# Editing an antibody against a cytochrome c domain-containing protein

Target, a cytochrome c domain-containing protein from Bacteroidota: MKIRISIVILGFIMMSSCDYHVIQQEVLPPIEQDVSFSTDVVPIFSAQECTNCHDGTNPATSLNLLPEAAYNSIIGSGYADTTDAAGSVIYYYPLPTGTHFKRYTSQQAQFVFTWIEQGALDN

Starting antibody Fv, with heavy (HC) and light (LC) chains each numbered sequentially: VH: QVQLVQSGGGLVQPGGSLRVSCAASGFTFRRSAMDWVRQAPGKGFEWVGRSGPQYNGGTTEYAASVRGRFTISRHTSEDLLYLELNTVKTEDTAVYFCARVNRLFNIDTGRIDVLDIWGQGTMVTVSS VL: DIQMTQSPSSVSASVGDRVIITCRASQGISSKLAWYQQKPGRAPRLLIYDASKLESGVPSRFSGRGSGTEFTLTINSLQPEDFATYYCQQRYSSTLTFGGGTKVEIK

Computed backbone of the complex, before any changes:
């Protein structure tokens, strides 16, 4: 008798909790300056601990994101496509919606995206 | 205060030429993308083209209907945007608007372009 | 080019009515849709960006919804200043395109 009432109440609460989950889409203003690879992009890789695995010594990956190697490694791997910033591996793989365990913040993602849009320069 | 103030325009014969100007103030003009959009009398909008932000290798884009006939340019130190209409046709008759492109970013979808500030519009009439 | 189809082309409404305007894209455009208001002899005003986000200074009676190919603009409790023509706009592709417009007229 009382078990059926508890099950119904619990099931209803679970369905109501699903309605409270809103995927927040953050919209940022544009970056209005030239994005520097060395000063704006490279520091992201250490700040998000990408360099813990991408340090030139990990046999599971050829990508090296240490400051002195990062540009040539990204370009040499084809991970920055200046005709398709959104489809560039260095951009989309660390997104929060991606499968990679190290993730960009929204502002970091915008810097990487904008750097690619501006020509993926070694600047 | 952010604003766009247009000038120029008027009557031009088919095959002729005309320049419309757009003066920007209150924002970093050289770093902003700028669009031209036109509206024929009693009709909706047609995008004319874009002057991209003046980064390394800044770009200019045109709608197919005007490519090769219209030229978008800037006098960047004076915060001026130009549209030069050449070899005009009667179907080019419209109010021409300049607009600032706000190049917003959404992490899930990438670049979002919206026209957040508009000039007052300039009438161009192409008539014999 | 991505074609943007608006409906209805016009609507007659009274002050206080709820007005719903629909915009359909010929292909998926994600959430990359904006809504504009234009009064006669004036430049357009941005209302909604990214399908559902209100531009600063736009009254909360305006709301946007949709993604993919189907989008709506809703005006709750229409006010006298809302009688205007409304346009949707996309730039998912490199070419920016607008809907044909919806004129909201006093009944």
């Amino acid at each position: 008798m009382k078990i059926r009432i508890s099950i119904v109440i619990l099931g209803f609460i679970m369905m109501s909790s699903c309605d409270y989950h809103v995927i927040q889409q953050e919209v940022l203003p544009p970056i209005e300056q030239d994005v520097s690879f060395s000063t704006d992009v490279v520091p992201i890789f250490s700040a998000q601990e990408c360099t813990n695995c991408h340090d030139g010594t990990n046999p599971a990956t050829s990508l090296n994101l240490l400051p002195e190697a990062a540009y040539n490694s990204i370009i040499g791997s084809g991970y920055a496509d200046t005709t398709d910033a959104a489809g560039s591996v260095i951009y989309y793989y660390p997104l929060p919606t991606g499968t990679h365990f190290k993730r960009y913040t929204s502002q970091q993602a915008q810097f990487v995206f904008t750097w690619i849009e501006q020509g993926a320069l070694d600047n | 205060q952010v604003q766009l103030v247009q000038s120029g325009g008027g009557l031009v014969q088919p095959g002729g030429s005309l320049r419309v100007s757009c003066a920007a103030s209150g924002f970093t003009f050289r770093r902003s993308a700028m669009d031209w959009v036109r509206q024929a009398p009693g009709k909706g909008f047609e995008w004319v083209g874009r002057s991209g932000p003046q980064y390394n290798g800044g770009t200019t884009e045109y709608a197919a209907s005007v490519r090769g006939r219209f030229t978008i340019s800037r006098h960047t130190s004076e915060d001026l945007l130009y549209l030069e209409l050449n070899t005009v046709k009667t179907e080019d008759t419209a109010v021409y608007f300049c607009a600032r492109v706000n190049r917003l970013f959404n992490i899930d979808t990438g670049r979002i372009d919206v026209l957040d500030i508009w000039g007052q519009g300039t009438m161009v009439t192409v008539s014999s | 080019d991505i074609q943007m189809t608006q409906s209805p082309s016009s609507v007659s409404a009274s002050v206080g009515d709820r007005v719903i305007i629909t915009c359909r894209a010929s292909q998926g455009i994600s959430s990359k849709l904006a809504w504009y208001q234009q009064k006669p002899g004036r430049a357009p005003r941005l209302l909604i960006y990214d399908a559902s986000k209100l531009e600063s200074g736009v009254p909360s009676r305006f709301s946007g919804r949709g993604s993919g190919t189907e989008f709506t603009l809703t005006i709750n409790s229409l006010q006298p200043e809302d009688f205007a023509t409304y346009y949707c706009q996309q730039r998912y592709s490199s070419t920016l395109t607008f809907g044909g417009g919806t004129k909201v007229e006093i009944k």

All structures and outcomes here are computed rather than measured, and each effect comes from comparing predicted interfaces.

## Around target Glu117 and Gln118

Variant 1. HC Tyr55 rests against target Gln118, while HC Arg111 lies on target Phe113, hydrogen-bonds to Thr114 and forms a salt bridge with Glu117. Are HC Tyr55→Gln and HC Arg111→Ile together expected to increase affinity?

Result: No; a large decrease is expected, and the starting design remains the parent. The variant cannot be placed reliably on the target. Isoleucine cannot form a salt bridge and glutamine lacks a ring, so either loss may contribute.

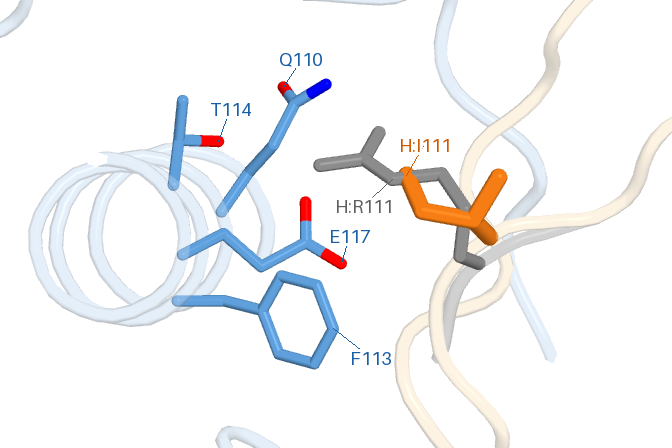
HC Arg111→Ile, with the old side chain gray, the new one orange, and target Gln110, Phe113, Thr114 and Glu117 blue. Here and below, any dashes link polar atoms that lie close in one sampled model; a bond that most other predictions lack is treated as absent in the text.

Variant 2. HC Asn56 grazes target Leu121, and LC Lys53 leans on target Val27. Does combining HC Asn56→Arg with LC Lys53→Asn reduce predicted affinity?

Result: No, it leaves predicted affinity about as is, and the parent stays. HC Arg56 hydrogen-bonds to the backbone of target Glu117, but LC Asn53 only brushes target Gln24 and Val27, and HC Arg31 stops packing against target Glu32. Gains and losses may cancel.

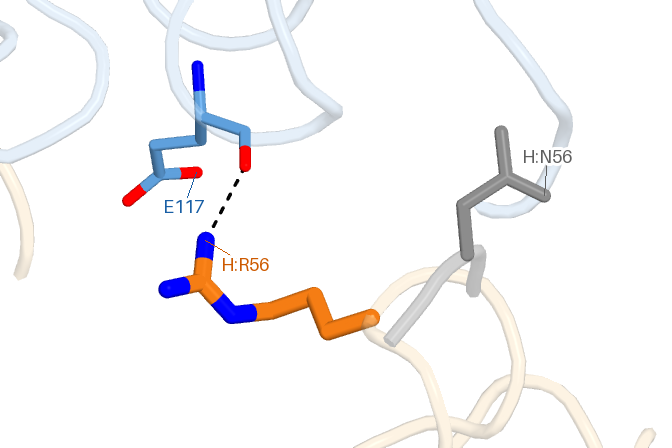
HC Asn56→Arg beside target Glu117, with the old binder laid onto the new pose.

## The HC CDR3 loop

Variant 3. HC Asn106 skims target Gln25, Glu26 and Val27, and HC Asp108 just reaches target Gln25 and Thr97. True or false: would HC Asn106→Thr with HC Asp108→Tyr boost predicted affinity?

Result: True, predicted affinity goes up, and both edits enter the parent. HC Thr106 hydrogen-bonds to the backbone of target Glu26, and HC Tyr108 lies against target Glu26 and Thr97. HC Ile107 gains target Thr97 but loses Ala109 and its backbone hydrogen bond to Tyr91. Closer packing and removal of a negative charge near a glutamate may both help.

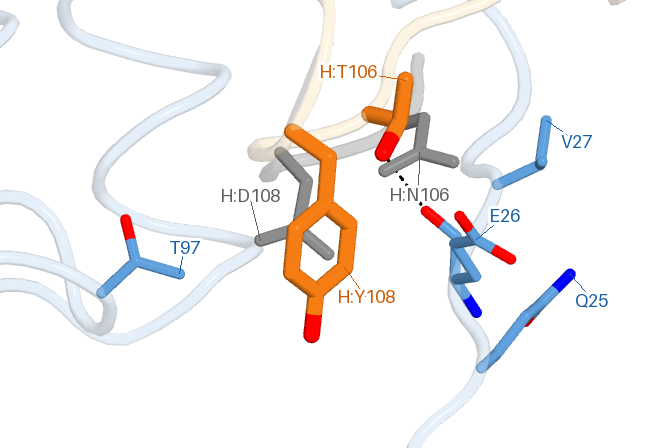
HC Asn106→Thr and HC Asp108→Tyr with target Gln25, Glu26, Val27 and Thr97.

Variant 4. HC Phe105 sits among target Tyr91, Ala109, Gln110 and Phe113, pairing backbones with Leu28. HC Arg111 engages target Phe113 and Glu117. Which better describes HC Phe105→Asn with HC Arg111→Gln: a stronger predicted binder than the parent, or a weaker one?

Result: A much weaker one, as modelled, so the edits are dropped. No dependable binding position emerges. The amides probably replace neither the ring's packing nor the arginine's charge.

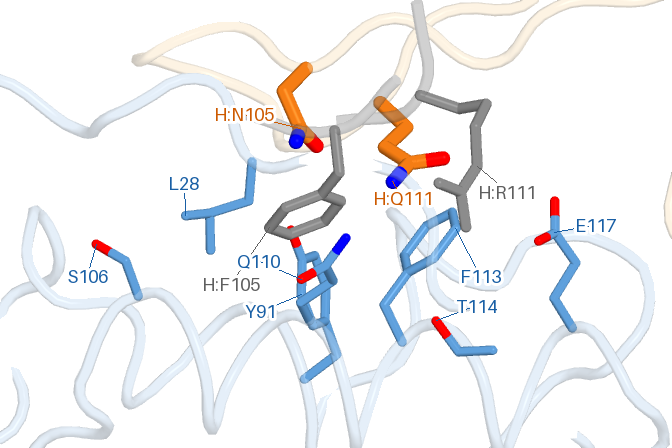
HC Phe105→Asn and HC Arg111→Gln with target Leu28, Tyr91, Gln110, Phe113 and Glu117.

Variant 5. HC Arg103 forms a salt bridge with target Glu117, and HC Leu104 rests on target Val27. Should we expect HC Arg103→Gly with HC Leu104→Asn to leave binding intact, or change it?

Result: Expect a change for the worse; the parent stands. HC Gly103 merely grazes target Pro30. HC Asn104 still meets target Val27, but LC Lys53 no longer packs there. The missing salt bridge and a polar group against valine are plausible costs.

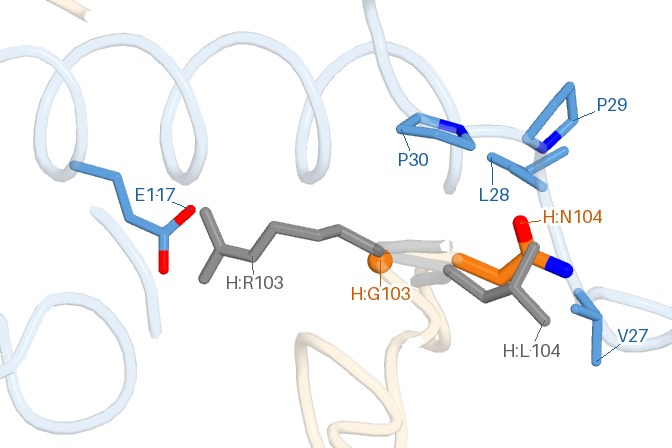
HC Arg103→Gly and HC Leu104→Asn with target Val27, Leu28, Pro29, Pro30 and Glu117.

## Target Gln25 to Asp34 and the helix bearing Phe113

Variant 6. HC Arg31 lies against target Glu32 and forms a salt bridge with Asp34, while LC Tyr49 brushes target Val27. Does HC Arg31→Asp with LC Tyr49→Trp weaken or strengthen the modelled grip?

Result: It greatly weakens the modelled grip, and neither edit is kept. LC Trp49 packs against target Val27, but HC Asp31 scarcely reaches target Glu32, and HC Ile107 loses target Leu95 and Thr97. Reversing the charge beside an acidic loop is the likeliest problem.

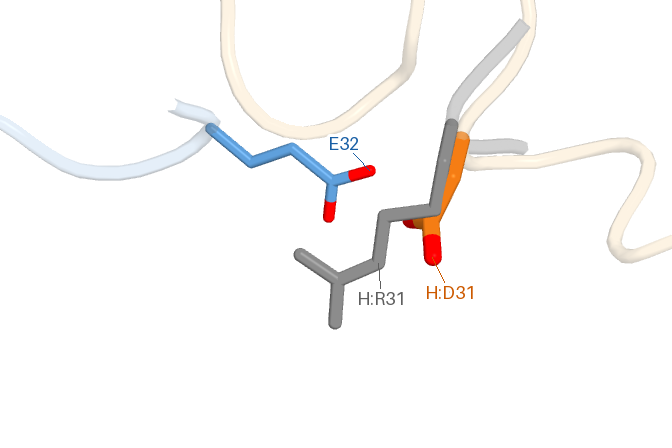
HC Arg31→Asp beside target Glu32, with the old binder laid onto the new pose.

Variant 7. HC Arg111 contacts target Phe113 and Glu117. LC Lys53 lies along target Glu26 and Val27, forming a salt bridge with the glutamate. Are HC Arg111→Ser and LC Lys53→Arg expected to increase affinity?

Result: No; a large decrease is expected, so the parent stays. HC Ser111 still touches target Phe113, and LC Arg53 keeps target Val27 while packing against and hydrogen-bonding to Gln25. HC Ile107 loses target Thr97. The new bonds apparently cannot make up for the lost salt bridges.

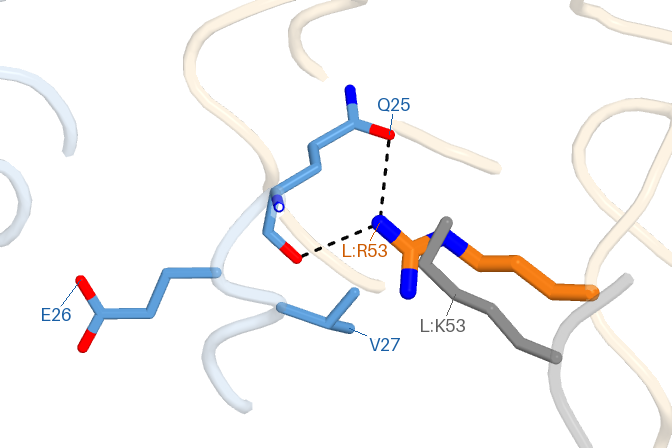
LC Lys53→Arg with target Gln25, Glu26 and Val27.

Variant 8. HC Leu104 meets target Val27, and HC Tyr108 spans target Glu26 and Thr97. Does HC Leu104→Thr with HC Tyr108→Asn reduce predicted affinity?

Result: Yes, predicted affinity falls sharply, and the edits are discarded. HC Thr104 retains target Val27, and HC Asn108 hydrogen-bonds to target Thr97. HC Ile107 regains its backbone bond to target Tyr91 but leaves Thr97, and HC Thr106 loses its bond to target Glu26. Small polar side chains may cover this surface too thinly.

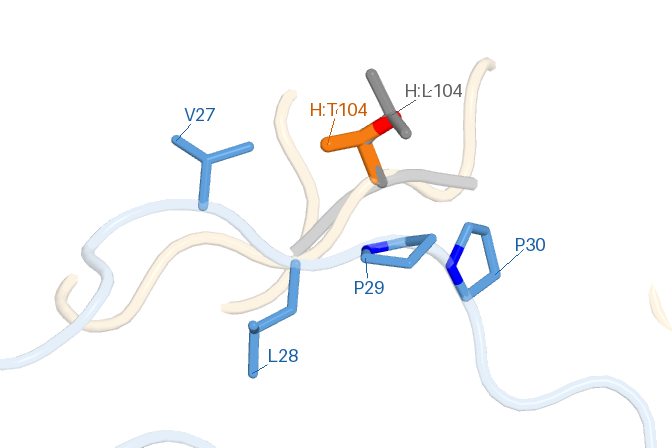
HC Leu104→Thr with target Val27, Leu28, Pro29 and Pro30.

Variant 9. HC Thr28 lightly touches target Glu32, while HC Arg111 lies on target Phe113 and pairs with Glu117. True or false: would HC Thr28→Ser with HC Arg111→Ser boost predicted affinity?

Result: False; predicted affinity drops steeply, and the parent is retained. The complex is too uncertain to assign contacts. Losing the arginine seems the likelier cause, since this echoes variants 1, 4 and 7.

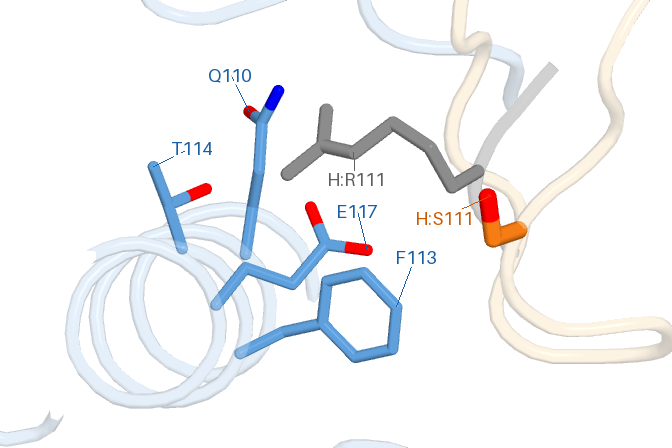
HC Arg111→Ser with target Gln110, Phe113, Thr114 and Glu117.

## Around target Val27 and Tyr91

Variant 10. HC Leu104 sits on target Val27, and HC Gly110 hardly reaches target Tyr91 and Phe113. Which better describes HC Leu104→Tyr with HC Gly110→Trp: a stronger predicted binder, or a weaker one?

Result: A weaker one is predicted, so neither edit stays. HC Tyr104 adds target Pro29, and HC Trp110 covers target Ala86, Tyr91 and Phe113. HC Thr106 trades its bond to target Glu26 for contacts with Gln25 and Val27, while HC Ile107 loses target Leu95 and Thr97. The added bulk may unseat the loop.

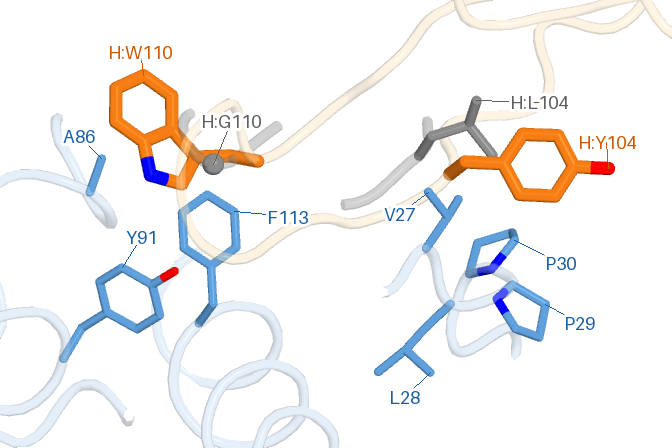
HC Leu104→Tyr and HC Gly110→Trp with target Val27, Pro29, Ala86, Tyr91 and Phe113.

Variant 11. HC Phe105 nestles among target Tyr91, Ala109, Gln110 and Phe113, and LC Lys53 engages target Glu26 and Val27. Should we expect HC Phe105→Tyr with LC Lys53→Tyr to leave binding intact, or change it?

Result: Expect a change for the better; this variant becomes the parent. HC Tyr105 keeps the backbone pairing with target Leu28, packs against Leu28, Tyr91, Gln110 and Phe113, and adds a hydrogen bond to Tyr91. LC Tyr53 keeps target Val27 without the Glu26 salt bridge, and HC Ile107 loses target Leu95. Adding a hydroxyl while preserving the ring may explain the gain, though neither edit is tested alone.

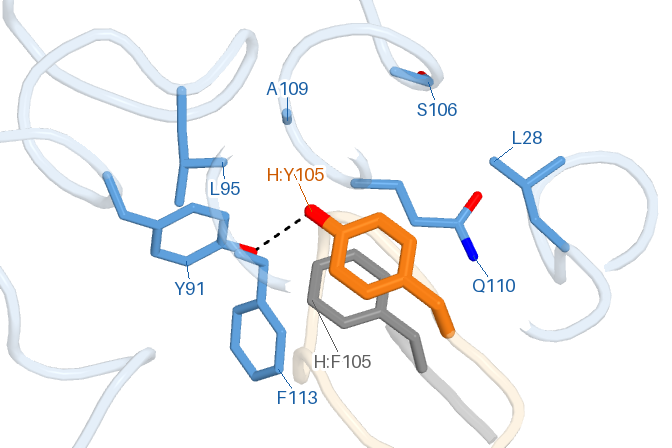
HC Phe105→Tyr with target Leu28, Tyr91, Ala109, Gln110 and Phe113.

Variant 12. HC Ser32 has no consistent target contact, and HC Leu104 touches target Val27. Does HC Ser32→Lys with HC Leu104→Tyr weaken or strengthen the modelled grip?

Result: It weakens the modelled grip, and the parent stands. HC Lys32 forms a salt bridge with target Glu32, and HC Tyr104 contacts target Val27 and Pro30. However, the parent's hydrogen bond from HC Thr28 to target Glu32 disappears. The contacts do not clearly explain the decline.

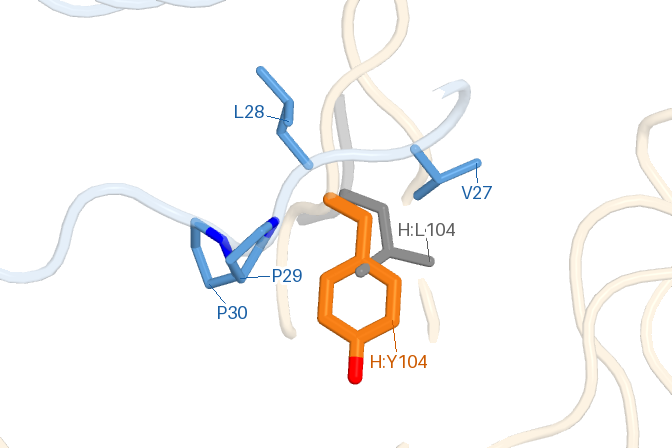
HC Leu104→Tyr with target Val27, Leu28, Pro29 and Pro30.

## From the target's Pro96 loop to Glu117

Variant 13. HC Asn102 grazes target Pro30, and HC Ile107 fits against target Pro96, Thr97 and Ser106. Are HC Asn102→Ile and HC Ile107→Val expected to increase affinity?

Result: No; a large decrease is expected, and both are dropped. HC Ile102 packs against target Pro30, but HC Val107 misses target Thr97. HC Thr106 gains a hydrogen bond to target Gln25, while HC Thr28 loses its bond to target Glu32. Valine may be too short, although these modest shifts hardly explain so large a fall.

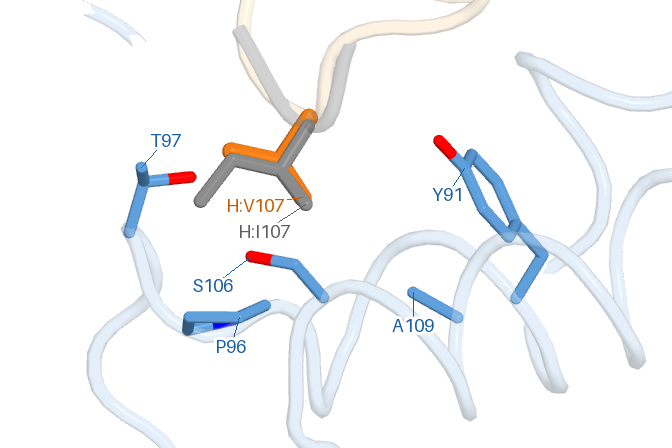
HC Ile107→Val with target Tyr91, Pro96, Thr97, Ser106 and Ala109.

Variant 14. HC Tyr105 contacts target Leu28, Tyr91, Gln110 and Phe113, and LC Tyr49 skims target Val27. Does HC Tyr105→Leu with LC Tyr49→Gln reduce predicted affinity?

Result: Yes, predicted affinity falls greatly, so the parent stays. No trustworthy arrangement is found. Taken with variant 4, this suggests that HC position 105 needs an aromatic ring beyond mere hydrophobicity, though the LC edit may contribute.

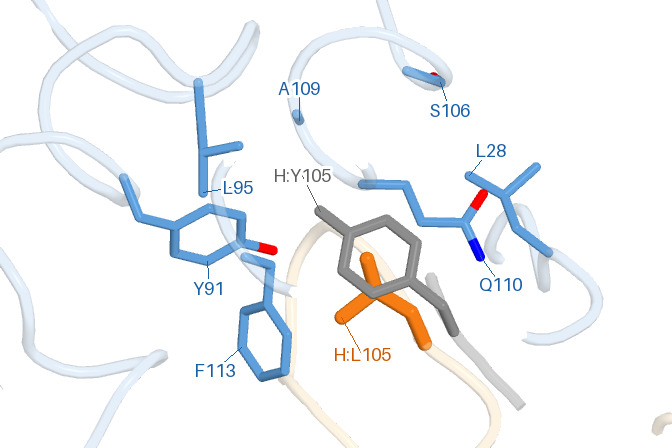
HC Tyr105→Leu with target Leu28, Tyr91, Gln110 and Phe113.

Variant 15. HC Leu104 meets target Val27, and HC Ile107 meets target Pro96, Thr97 and Ser106. True or false: would HC Leu104→Tyr with HC Ile107→Val boost predicted affinity?

Result: False; predicted affinity goes far down, and neither is kept. HC Tyr104 adds target Pro29, while HC Val107 exchanges target Thr97 for Leu95. Each edit has accompanied a decline before, hinting that exact shape matters more than extra contact.

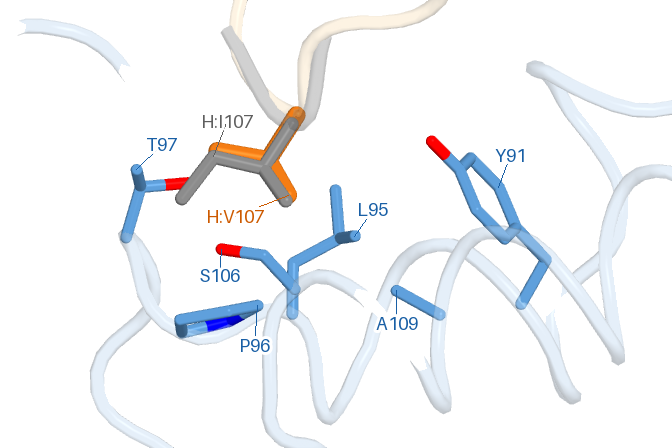
HC Ile107→Val with target Leu95, Pro96, Thr97 and Ser106.

Variant 16. HC Arg111 engages target Phe113, Thr114 and Glu117, and LC Tyr53 rests on target Val27. Which better describes HC Arg111→Trp with LC Tyr53→Phe: a stronger predicted binder, or a weaker one?

Result: A far weaker one is predicted, and the parent is unchanged. The variant's placement is too doubtful to read. Tryptophan offers packing surface but no charge, so it probably cannot stand in for arginine beside target Glu117.

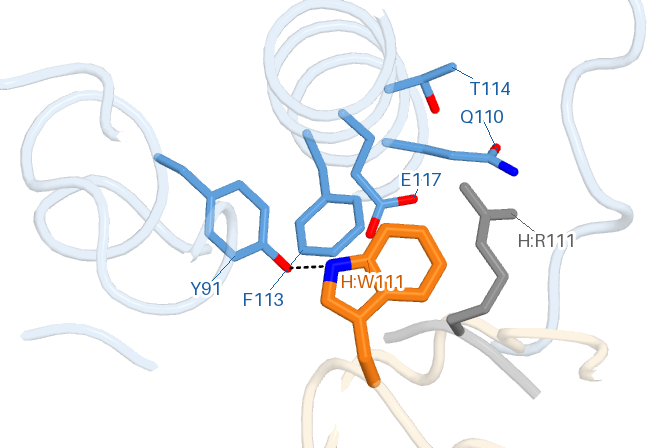
HC Arg111→Trp with target Tyr91, Gln110, Phe113, Thr114 and Glu117.

## The whole interface

The best design overall is variant 11, carrying HC Phe105→Tyr, HC Asn106→Thr, HC Asp108→Tyr and LC Lys53→Tyr. It is predicted to bind far better than the start, with moderate confidence in its modelled interface.

Final sequence: VH: QVQLVQSGGGLVQPGGSLRVSCAASGFTFRRSAMDWVRQAPGKGFEWVGRSGPQYNGGTTEYAASVRGRFTISRHTSEDLLYLELNTVKTEDTAVYFCARVNRLYTIYTGRIDVLDIWGQGTMVTVSS VL: DIQMTQSPSSVSASVGDRVIITCRASQGISSKLAWYQQKPGRAPRLLIYDASYLESGVPSRFSGRGSGTEFTLTINSLQPEDFATYYCQQRYSSTLTFGGGTKVEIK

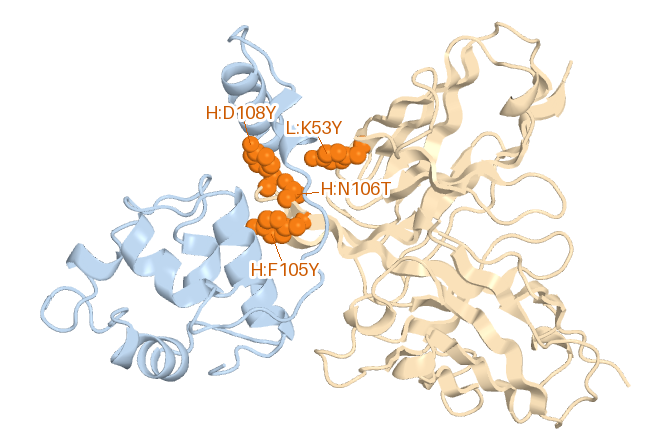
The whole final complex, with the target pale blue, the binder pale orange and side chains that differ from the start as orange spheres.

Because edits come in pairs, preferences at single positions are inferences. The predictions favor a closely fitted HC CDR3 with an aromatic residue at HC 105, preferably tyrosine, among target Leu28, Tyr91 and Phe113. Around it they favor HC Leu104 on target Val27, HC Ile107 against target Pro96 and Thr97, and HC Thr106 together with HC Tyr108. LC 53 appears more tolerant, with tyrosine suiting target Val27.

The predictions also favor positive charge at particular acidic sites: HC Arg103 and HC Arg111 at target Glu117, supported by HC Tyr55, and HC Arg30 and HC Arg31 at target Asp34. Extra positive charge at HC 32 or 56 shows no benefit in the pairs tried. The changes to avoid are replacing HC Arg111, removing or reversing the charge at HC 103 or 31, losing the ring at HC 105 or 108, shortening HC Ile107, making HC 104 small and polar, and crowding HC 104 or 110 with large rings.